Mutating a minibinder against a Leptospira meyeri protein

The target is ABC-three component system middle component 6 from Leptospira meyeri.

Target sequence: MIMPSKVIKPKDSLVNIGHSIIQILITESRSIDELLEILQNGSLSIDLEKLYLTLNFLFQIDLIEIEDETQKIILKQPQI

Starting binder sequence: MSEEEEFEKYLLEEAEEVLKEAEETGSEDIYQIGLAFLLLALLVANGFSIEWVKEIVKKVKKKYEKYKKEAEEKQ

Folding the sequences together gives this model.
Amino acid sequence: MIMPSKVIKPKDSLVNIGHSIIQILITESRSIDELLEILQNGSLSIDLEKLYLTLNFLFQIDLIEIEDETQKIILKQPQI
Amino acid sequence: MSEEEEFEKYLLEEAEEVLKEAEETGSEDIYQIGLAFLLLALLVANGFSIEWVKEIVKKVKKKYEKYKKEAEEKQ
Repeated sequence: MIMPSKVIKPKDSLVNIGHSIIQILITESRSIDELLEILQNGSLSIDLEKLYLTLNFLFQIDLIEIEDETQKIILKQPQI
Repeated sequence: MSEEEEFEKYLLEEAEEVLKEAEETGSEDIYQIGLAFLLLALLVANGFSIEWVKEIVKKVKKKYEKYKKEAEEKQ
């Protein structure tokens, strides 16, 4: 049972932030600093701590990776 | 109901079941699986390809089984 007030957090929640990161990364890979700036410009109340938590979450479900040479975050393409 | 709406409902129901399990067990790993299903439901609701999301669901379900075992073994 999903309770909206306990499971679906405000717009700056982990799920909403993750969704926003994915939409950004579809168009182009981004550094962590670029992601933070873009998300804050989108009126999200986010700091580096929330961004890191969200990125770790996306890493654990295998949606993103980091390119070692550029240190940019890349959306992994699904293997169809 | 459209295929997208049916799939979104399925993902929301999976999230509900997994998040309930996470609350009952206190498992952070299981909680993250529940959040993954919520994110995937949101992607479907926002027009992301169902075929792309279905492939991610397969990976998330495999991680779910792995996390349940690892949460008990790695503690």

All structures and binding effects described here are computed predictions, not experimental measurements.

1. Q: In the starting binder, the first parent, Leu38 on helix 2 rests against target Val15, Glu55 on helix 3 grazes target Pro78, and Glu16 on helix 1 has no stable contact. Do Glu16→Arg, Leu38→Pro and Glu55→Asn impair binding? A: No; predicted binding is left intact, and the parent stays. Pro38 only brushes Val15, Asn55 still grazes Pro78, and Arg16 finds no partner. Proline usually strains a helix, and the contacts do not explain its tolerance here.

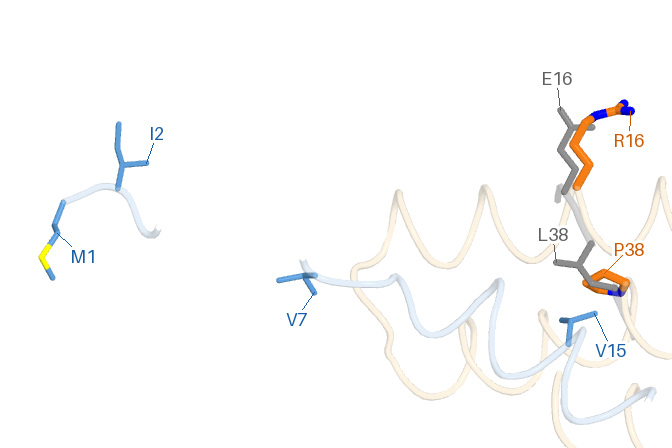
Binder Leu38→Pro and Glu16→Arg with target Met1, Ile2, Val7 and Val15, showing old side chains in gray, new ones in orange and target residues in blue. Dashes in these pictures mark polar contacts in a single prediction; a bond that most other predictions lack is treated as absent in the text.

2. Q: Binder Phe48, in a loop, covers target Ile22, Gln23 and Ile26, while binder Glu55 grazes target Pro78. Do you estimate that Phe48→Asp with Glu55→Val improves, impairs or maintains binding? A: The pair likely maintains predicted binding and is not kept. Asp48 only skims Gln23 and Ile26, and Val55 makes no lasting contact. The aromatic ring seems dispensable despite its hydrophobic neighbours.

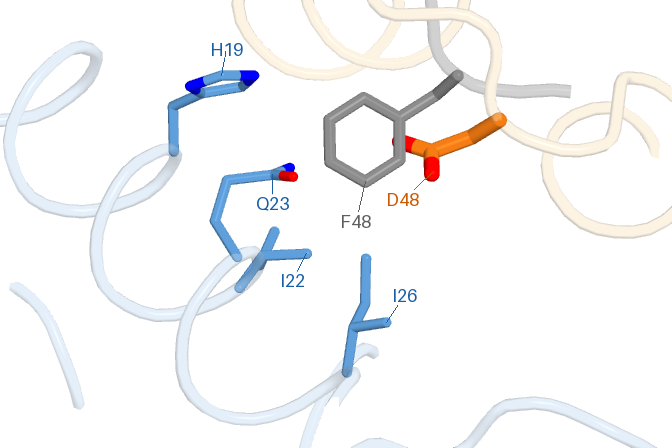
Binder Phe48→Asp with target His19, Ile22, Gln23 and Ile26.

3. Q: Binder Glu16 has no steady partner, and Leu42 on helix 2 leans on target His19. What verdict would you give Glu16→Trp with Leu42→Val? A: Neutral; modelled binding is flat, and the parent stands. Trp16 reaches target Ile2, Met3 and Pro4, and Val42 still meets His19. Contact with the target's N-terminus may be worth little, or the smaller valine may offset it.

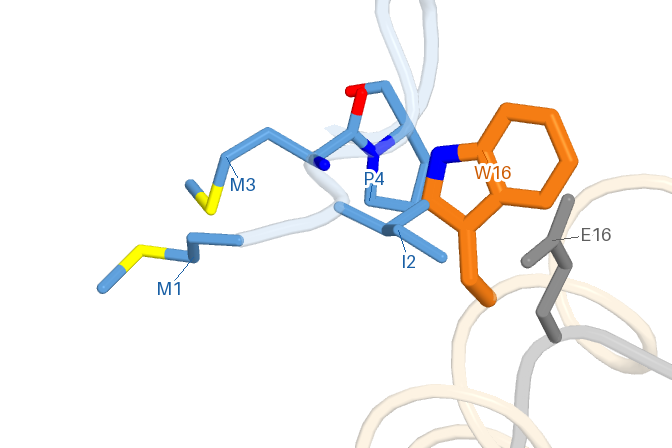
Binder Glu16→Trp with target Met1, Ile2, Met3 and Pro4.

4. Q: On binder helix 2, Leu39 sits against target Val15, His19 and Ile22, and Leu42 against His19. On helix 3, Lys63 touches target Gln60 and Ile61 and hydrogen-bonds to the Gln60 backbone. Is a variant with Leu39→Pro, Leu42→Phe and Lys63→Met likely to gain or lose affinity? A: It is predicted to lose a great deal and is discarded. The binder can no longer be placed reliably. Proline may disrupt both the helix and its hydrophobic packing, but the bulkier Phe42 or the loss of the lysine's amino group could contribute.

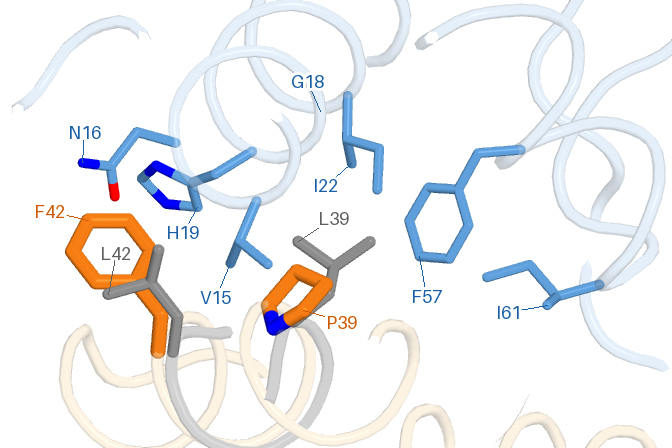
Binder Leu39→Pro and Leu42→Phe, laid onto the parent's pose, with target Val15, His19, Ile22, Phe57 and Ile61.

5. Q: Binder Leu38 contacts target Val15, and binder Phe48 contacts target Ile22, Gln23 and Ile26. Do Leu38→Ala and Phe48→Leu impair binding? A: No; computed binding holds, and neither mutation is retained. Leu48 lacks a steady contact, but Ala38 touches target Met3 and Val15, and binder Tyr31 picks up target Lys9. Again, neither position appears to need its original large side chain.

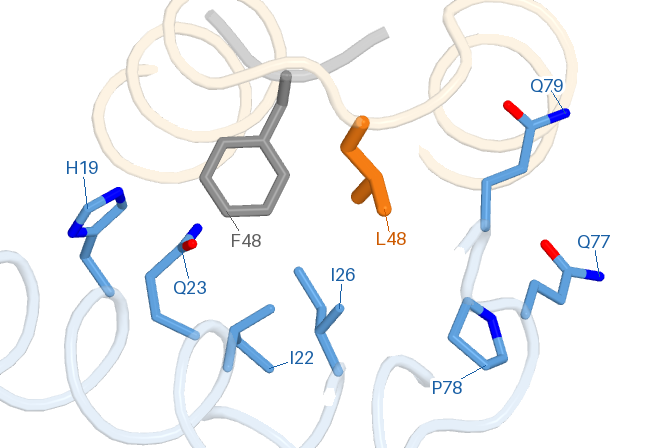
Binder Phe48→Leu with target His19, Ile22, Gln23, Ile26 and Pro78.

6. Q: Binder Glu55 lightly touches target Pro78. Would you expect the charge reversal Glu55→Lys to improve, impair or maintain binding? A: It is expected to maintain binding, so the parent remains. Lys55 has no stable partner, although binder Ser49 now meets target Gln79. Charge at position 55 seems to matter little.

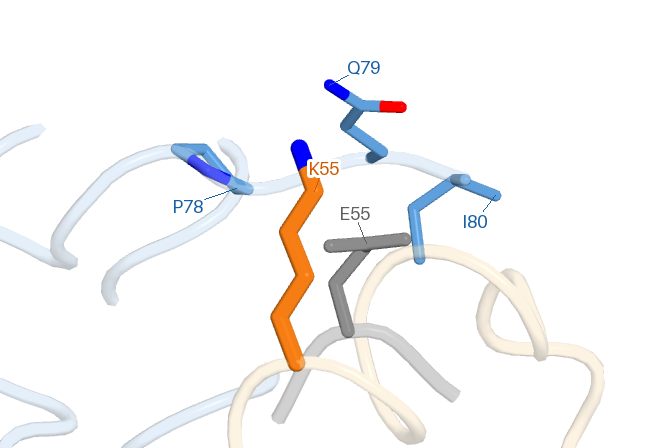
Binder Glu55→Lys with target Pro78, Gln79 and Ile80.

7. Q: What verdict would you give binder Glu55→Leu, which puts a hydrophobic side chain at that same site near target Pro78? A: Neutral; predicted binding is flat, and Glu55 stays. Leucine forms no lasting contact either, suggesting that this position lies at the fringe of the interface.

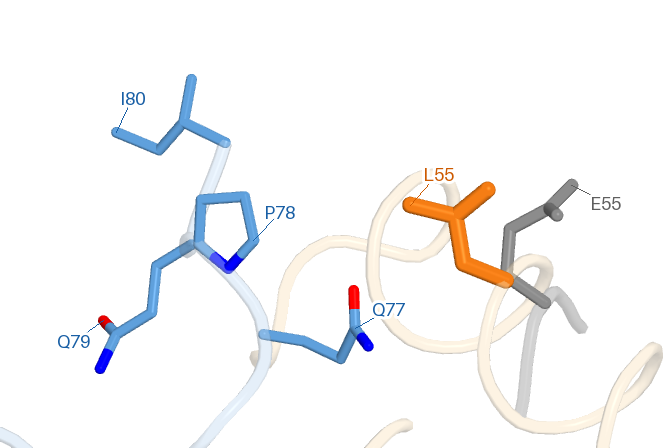
Binder Glu55→Leu with target Gln77, Pro78, Gln79 and Ile80.

8. Q: Val53 on binder helix 3 has no regular contact with the target. Is the Val53→Ile variant likely to gain or lose affinity? A: Likely neither; modelled affinity holds, and the parent is unchanged. Ile53 also stays clear of the target. Binder Leu35 gains target Asp12 and binder Trp52 loses target Leu75, apparently with little net effect.

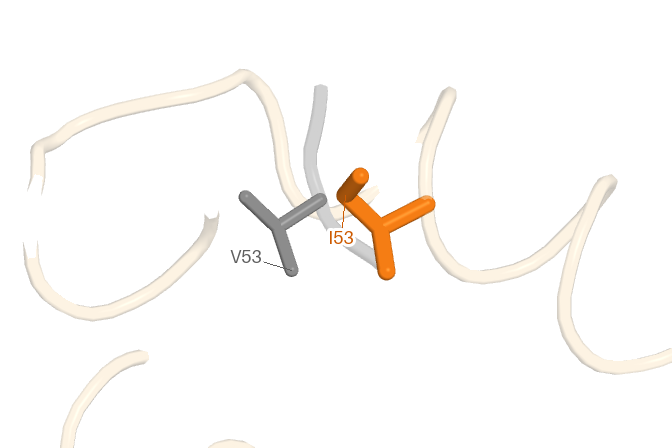
Binder Val53→Ile, with no target residue close enough to draw.

9. Q: On binder helix 2, Asp29 has no steady partner, and Gln32 grazes target Phe57 and Gln60. Do Asp29→Asn and Gln32→Ile impair binding? A: No, they improve predicted binding, and this variant becomes the parent. Ile32 settles against Phe57 and Gln60, while Asn29 brushes Gln60. A branched hydrocarbon plausibly suits the aromatic ring better than a polar amide does, although neither mutation is tested alone.

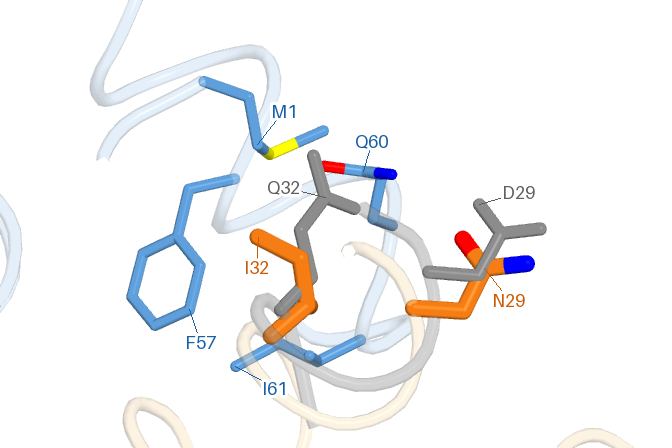
Binder Gln32→Ile and Asp29→Asn with target Met1, Phe57, Gln60 and Ile61.

10. Q: Binder Leu38 still rests on target Val15. Estimate whether Leu38→Glu improves, impairs or maintains binding. A: It likely improves binding by prediction, and Glu38 joins the parent. Glutamate keeps the Val15 contact. Elsewhere, binder Lys63 regains its packing and backbone hydrogen bond with target Gln60, and binder Tyr67 hydrogen-bonds to that residue too. Since proline and alanine bring no gain in their variants, the benefit may come from placing negative charge near the target's lysine-rich N-terminal stretch.

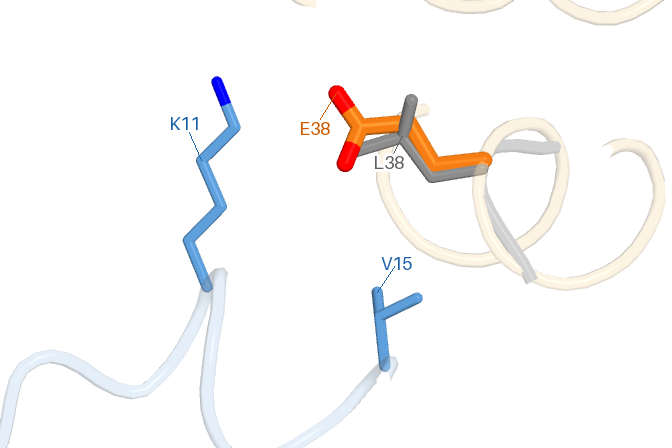
Binder Leu38→Glu with target Lys11 and Val15.

11. Q: On binder helix 3, Ile56 touches target Leu63, Lys59 forms a salt bridge with target Asp62 near the like-charged Lys76, and Lys63 holds target Gln60 and Ile61. What verdict would you give Ile56→Leu, Lys59→His and Lys63→Thr? A: Unfavourable; computed binding goes down, and the parent stays. Leu56 keeps Leu63, but His59 offers Asp62 only a hydrogen bond, and Thr63 scarcely reaches Gln60. Binder Asn29 also loses a hydrogen bond to Gln60. The lysines' length and charge probably suit this polar patch better.

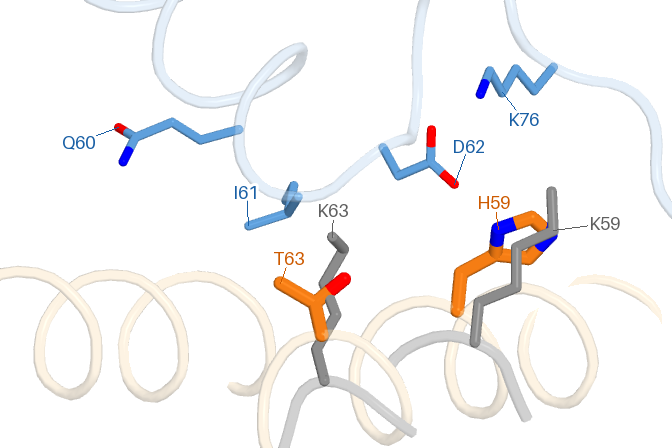
Binder Lys59→His and Lys63→Thr with target Gln60, Ile61, Asp62 and Lys76.

12. Q: Binder Leu43 on helix 2 touches target Ile22, while binder Lys9 on helix 1 and Lys74 on helix 3 lack stable contacts. Is a variant with Lys9→Glu, Leu43→Met and Lys74→Ala likely to gain or lose affinity? A: It is predicted to gain, and all three mutations enter the parent. Met43 keeps Ile22, Glu9 grazes target Lys6, and Ala74 remains unengaged. Flexible methionine may fit better, or reduced positive charge may suit the target's lysines; the contacts do not settle which.

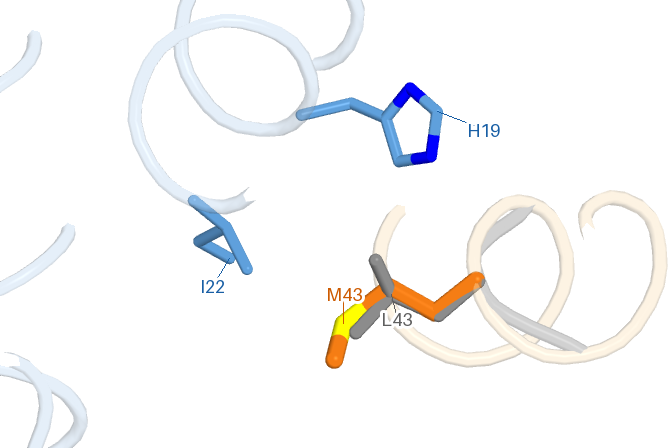
Binder Leu43→Met with target His19 and Ile22, the old binder laid onto the new pose.

13. Q: Binder Leu39 now nestles among target His19, Ile22 and Phe57, and binder loop residue Ser49 has no steady partner. Do Leu39→Ala and Ser49→Asn impair binding? A: Yes, predicted binding is severely impaired, and both are dropped. No dependable bound arrangement emerges. Alanine favours helices, so lost hydrophobic bulk is a likelier cause than helix damage. Both variants that replace Leu39 fare very badly, which implicates it without isolating it.

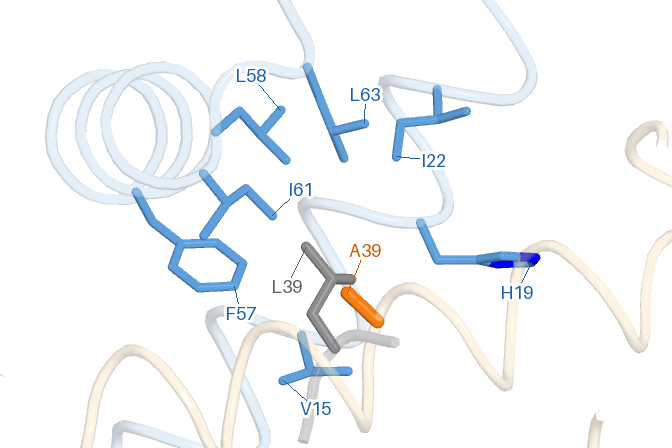
Binder Leu39→Ala with target Val15, His19, Ile22, Phe57 and Ile61.

14. Q: Leu12 on binder helix 1 lies against target Lys6 and Val7, and Asn46 on helix 2 against target His19. Estimate whether Leu12→Val with Asn46→Glu improves, impairs or maintains binding. A: The pair is expected to impair it greatly, so the parent stands. The binder shifts on the target: Val12 loses hold, Glu46 still touches His19, and binder Leu35 gains target Leu14. Either the shorter side chain or the added charge could drive the shift.

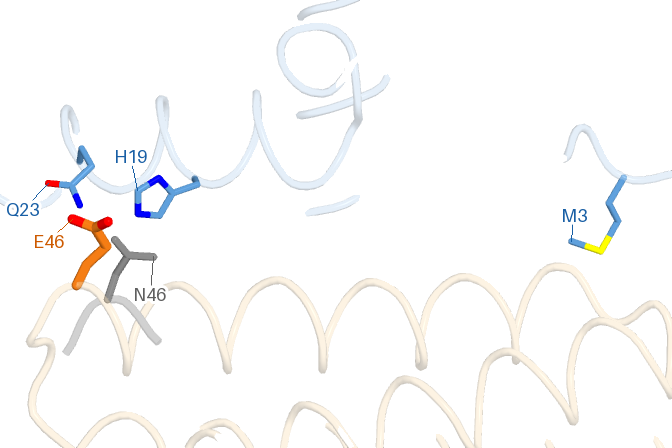
Binder Asn46→Glu with target Met3, His19 and Gln23.

15. Q: Binder Leu12 contacts target Lys6 and Val7, and binder Phe48 covers target Ile22, Gln23 and Ile26. What verdict would you give Leu12→Glu with Phe48→Ile? A: Neutral; modelled binding is flat, and neither is kept. Glu12 disengages, and Ile48 retains only Ile26. Binder Leu39 and Met43 lose Ile22, and binder Lys59 loses its salt bridge, so the contacts do not explain the tolerance. Leu12 appears replaceable, which casts suspicion on Glu46 in the previous variant.

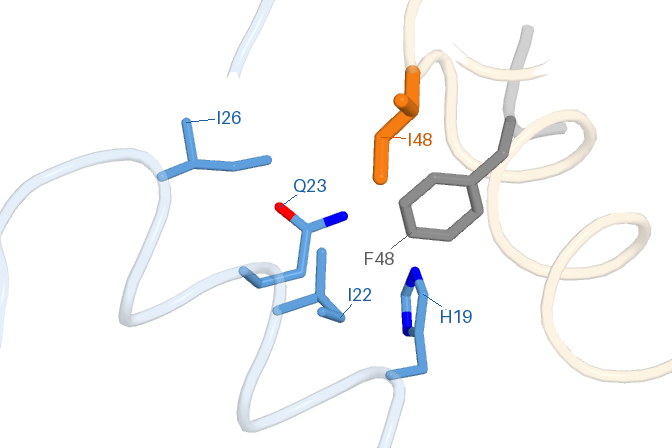
Binder Phe48→Ile with target His19, Ile22, Gln23 and Ile26.

16. Q: Glu8 on binder helix 1 hydrogen-bonds to target Ser5 and the Lys6 backbone, and binder Met43 touches target Ile22. Is a variant with Glu8→Phe and Met43→Asp likely to gain or lose affinity? A: It is predicted to lose affinity and is set aside. Phe8 trades the hydrogen bonds for contact with target Val7, and Asp43 leaves Ile22 to hydrogen-bond with target His19. Binder Leu42 and Phe48 gain Val7 and His19 respectively, but binder Trp52 loses target Gln77 and the Lys59 salt bridge breaks. Lost polar bonds and a charge beside a hydrophobic patch are both plausible costs.

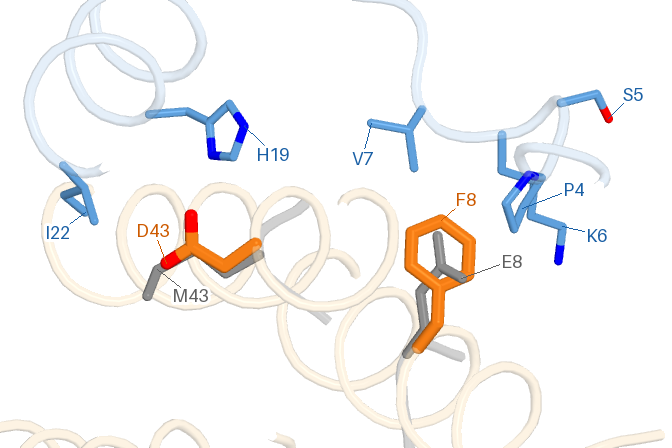
Binder Glu8→Phe and Met43→Asp with target Ser5, Lys6, Val7, His19 and Ile22.

The best design is variant 12, predicted to bind far better than the start. It carries Lys9→Glu, Asp29→Asn, Gln32→Ile, Leu38→Glu, Leu43→Met and Lys74→Ala.

Final binder sequence: MSEEEEFEEYLLEEAEEVLKEAEETGSENIYIIGLAFELLALMVANGFSIEWVKEIVKKVKKKYEKYKKEAEEAQ

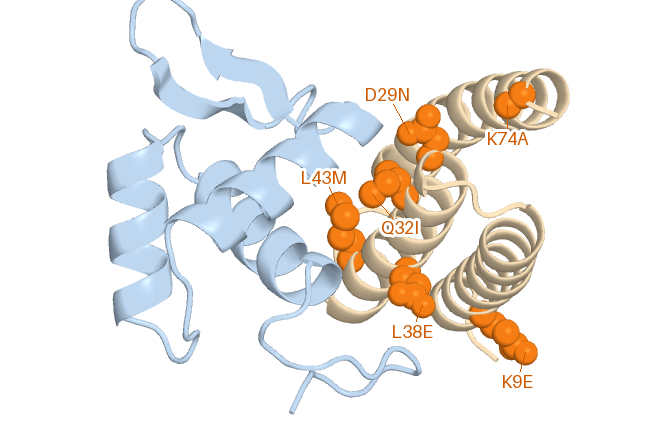
The final complex, with the target in pale blue, the binder in pale orange and side chains that differ from the start as orange spheres.

The predictions favour a hydrophobic face on binder helix 2, with Leu39 at its centre and Ile32, Leu35, Ala36, Leu42 and Met43 around it, covering target Val15, His19, Ile22, Phe57 and Ile61. Binder Trp52 and Ile56 extend the packing to target Leu75, Pro78 and Leu63.

Around that face, they favour matched polar side chains. In the final model, binder Glu38 and Lys59 form salt bridges with target Lys9 and Asp62 respectively. Binder Asn29, Lys63 and Tyr67 hydrogen-bond to target Gln60, and binder Glu8 to target Ser5 and Lys6.

Binder positions 16, 48, 53 and 55 tolerate the mutations tried, without predicted gain. The changes to avoid, all inferred from variants with several mutations, are proline or alanine at 39, acidic residues at 43 or 46, shorter replacements for Lys59 and Lys63, and an aromatic ring in place of Glu8.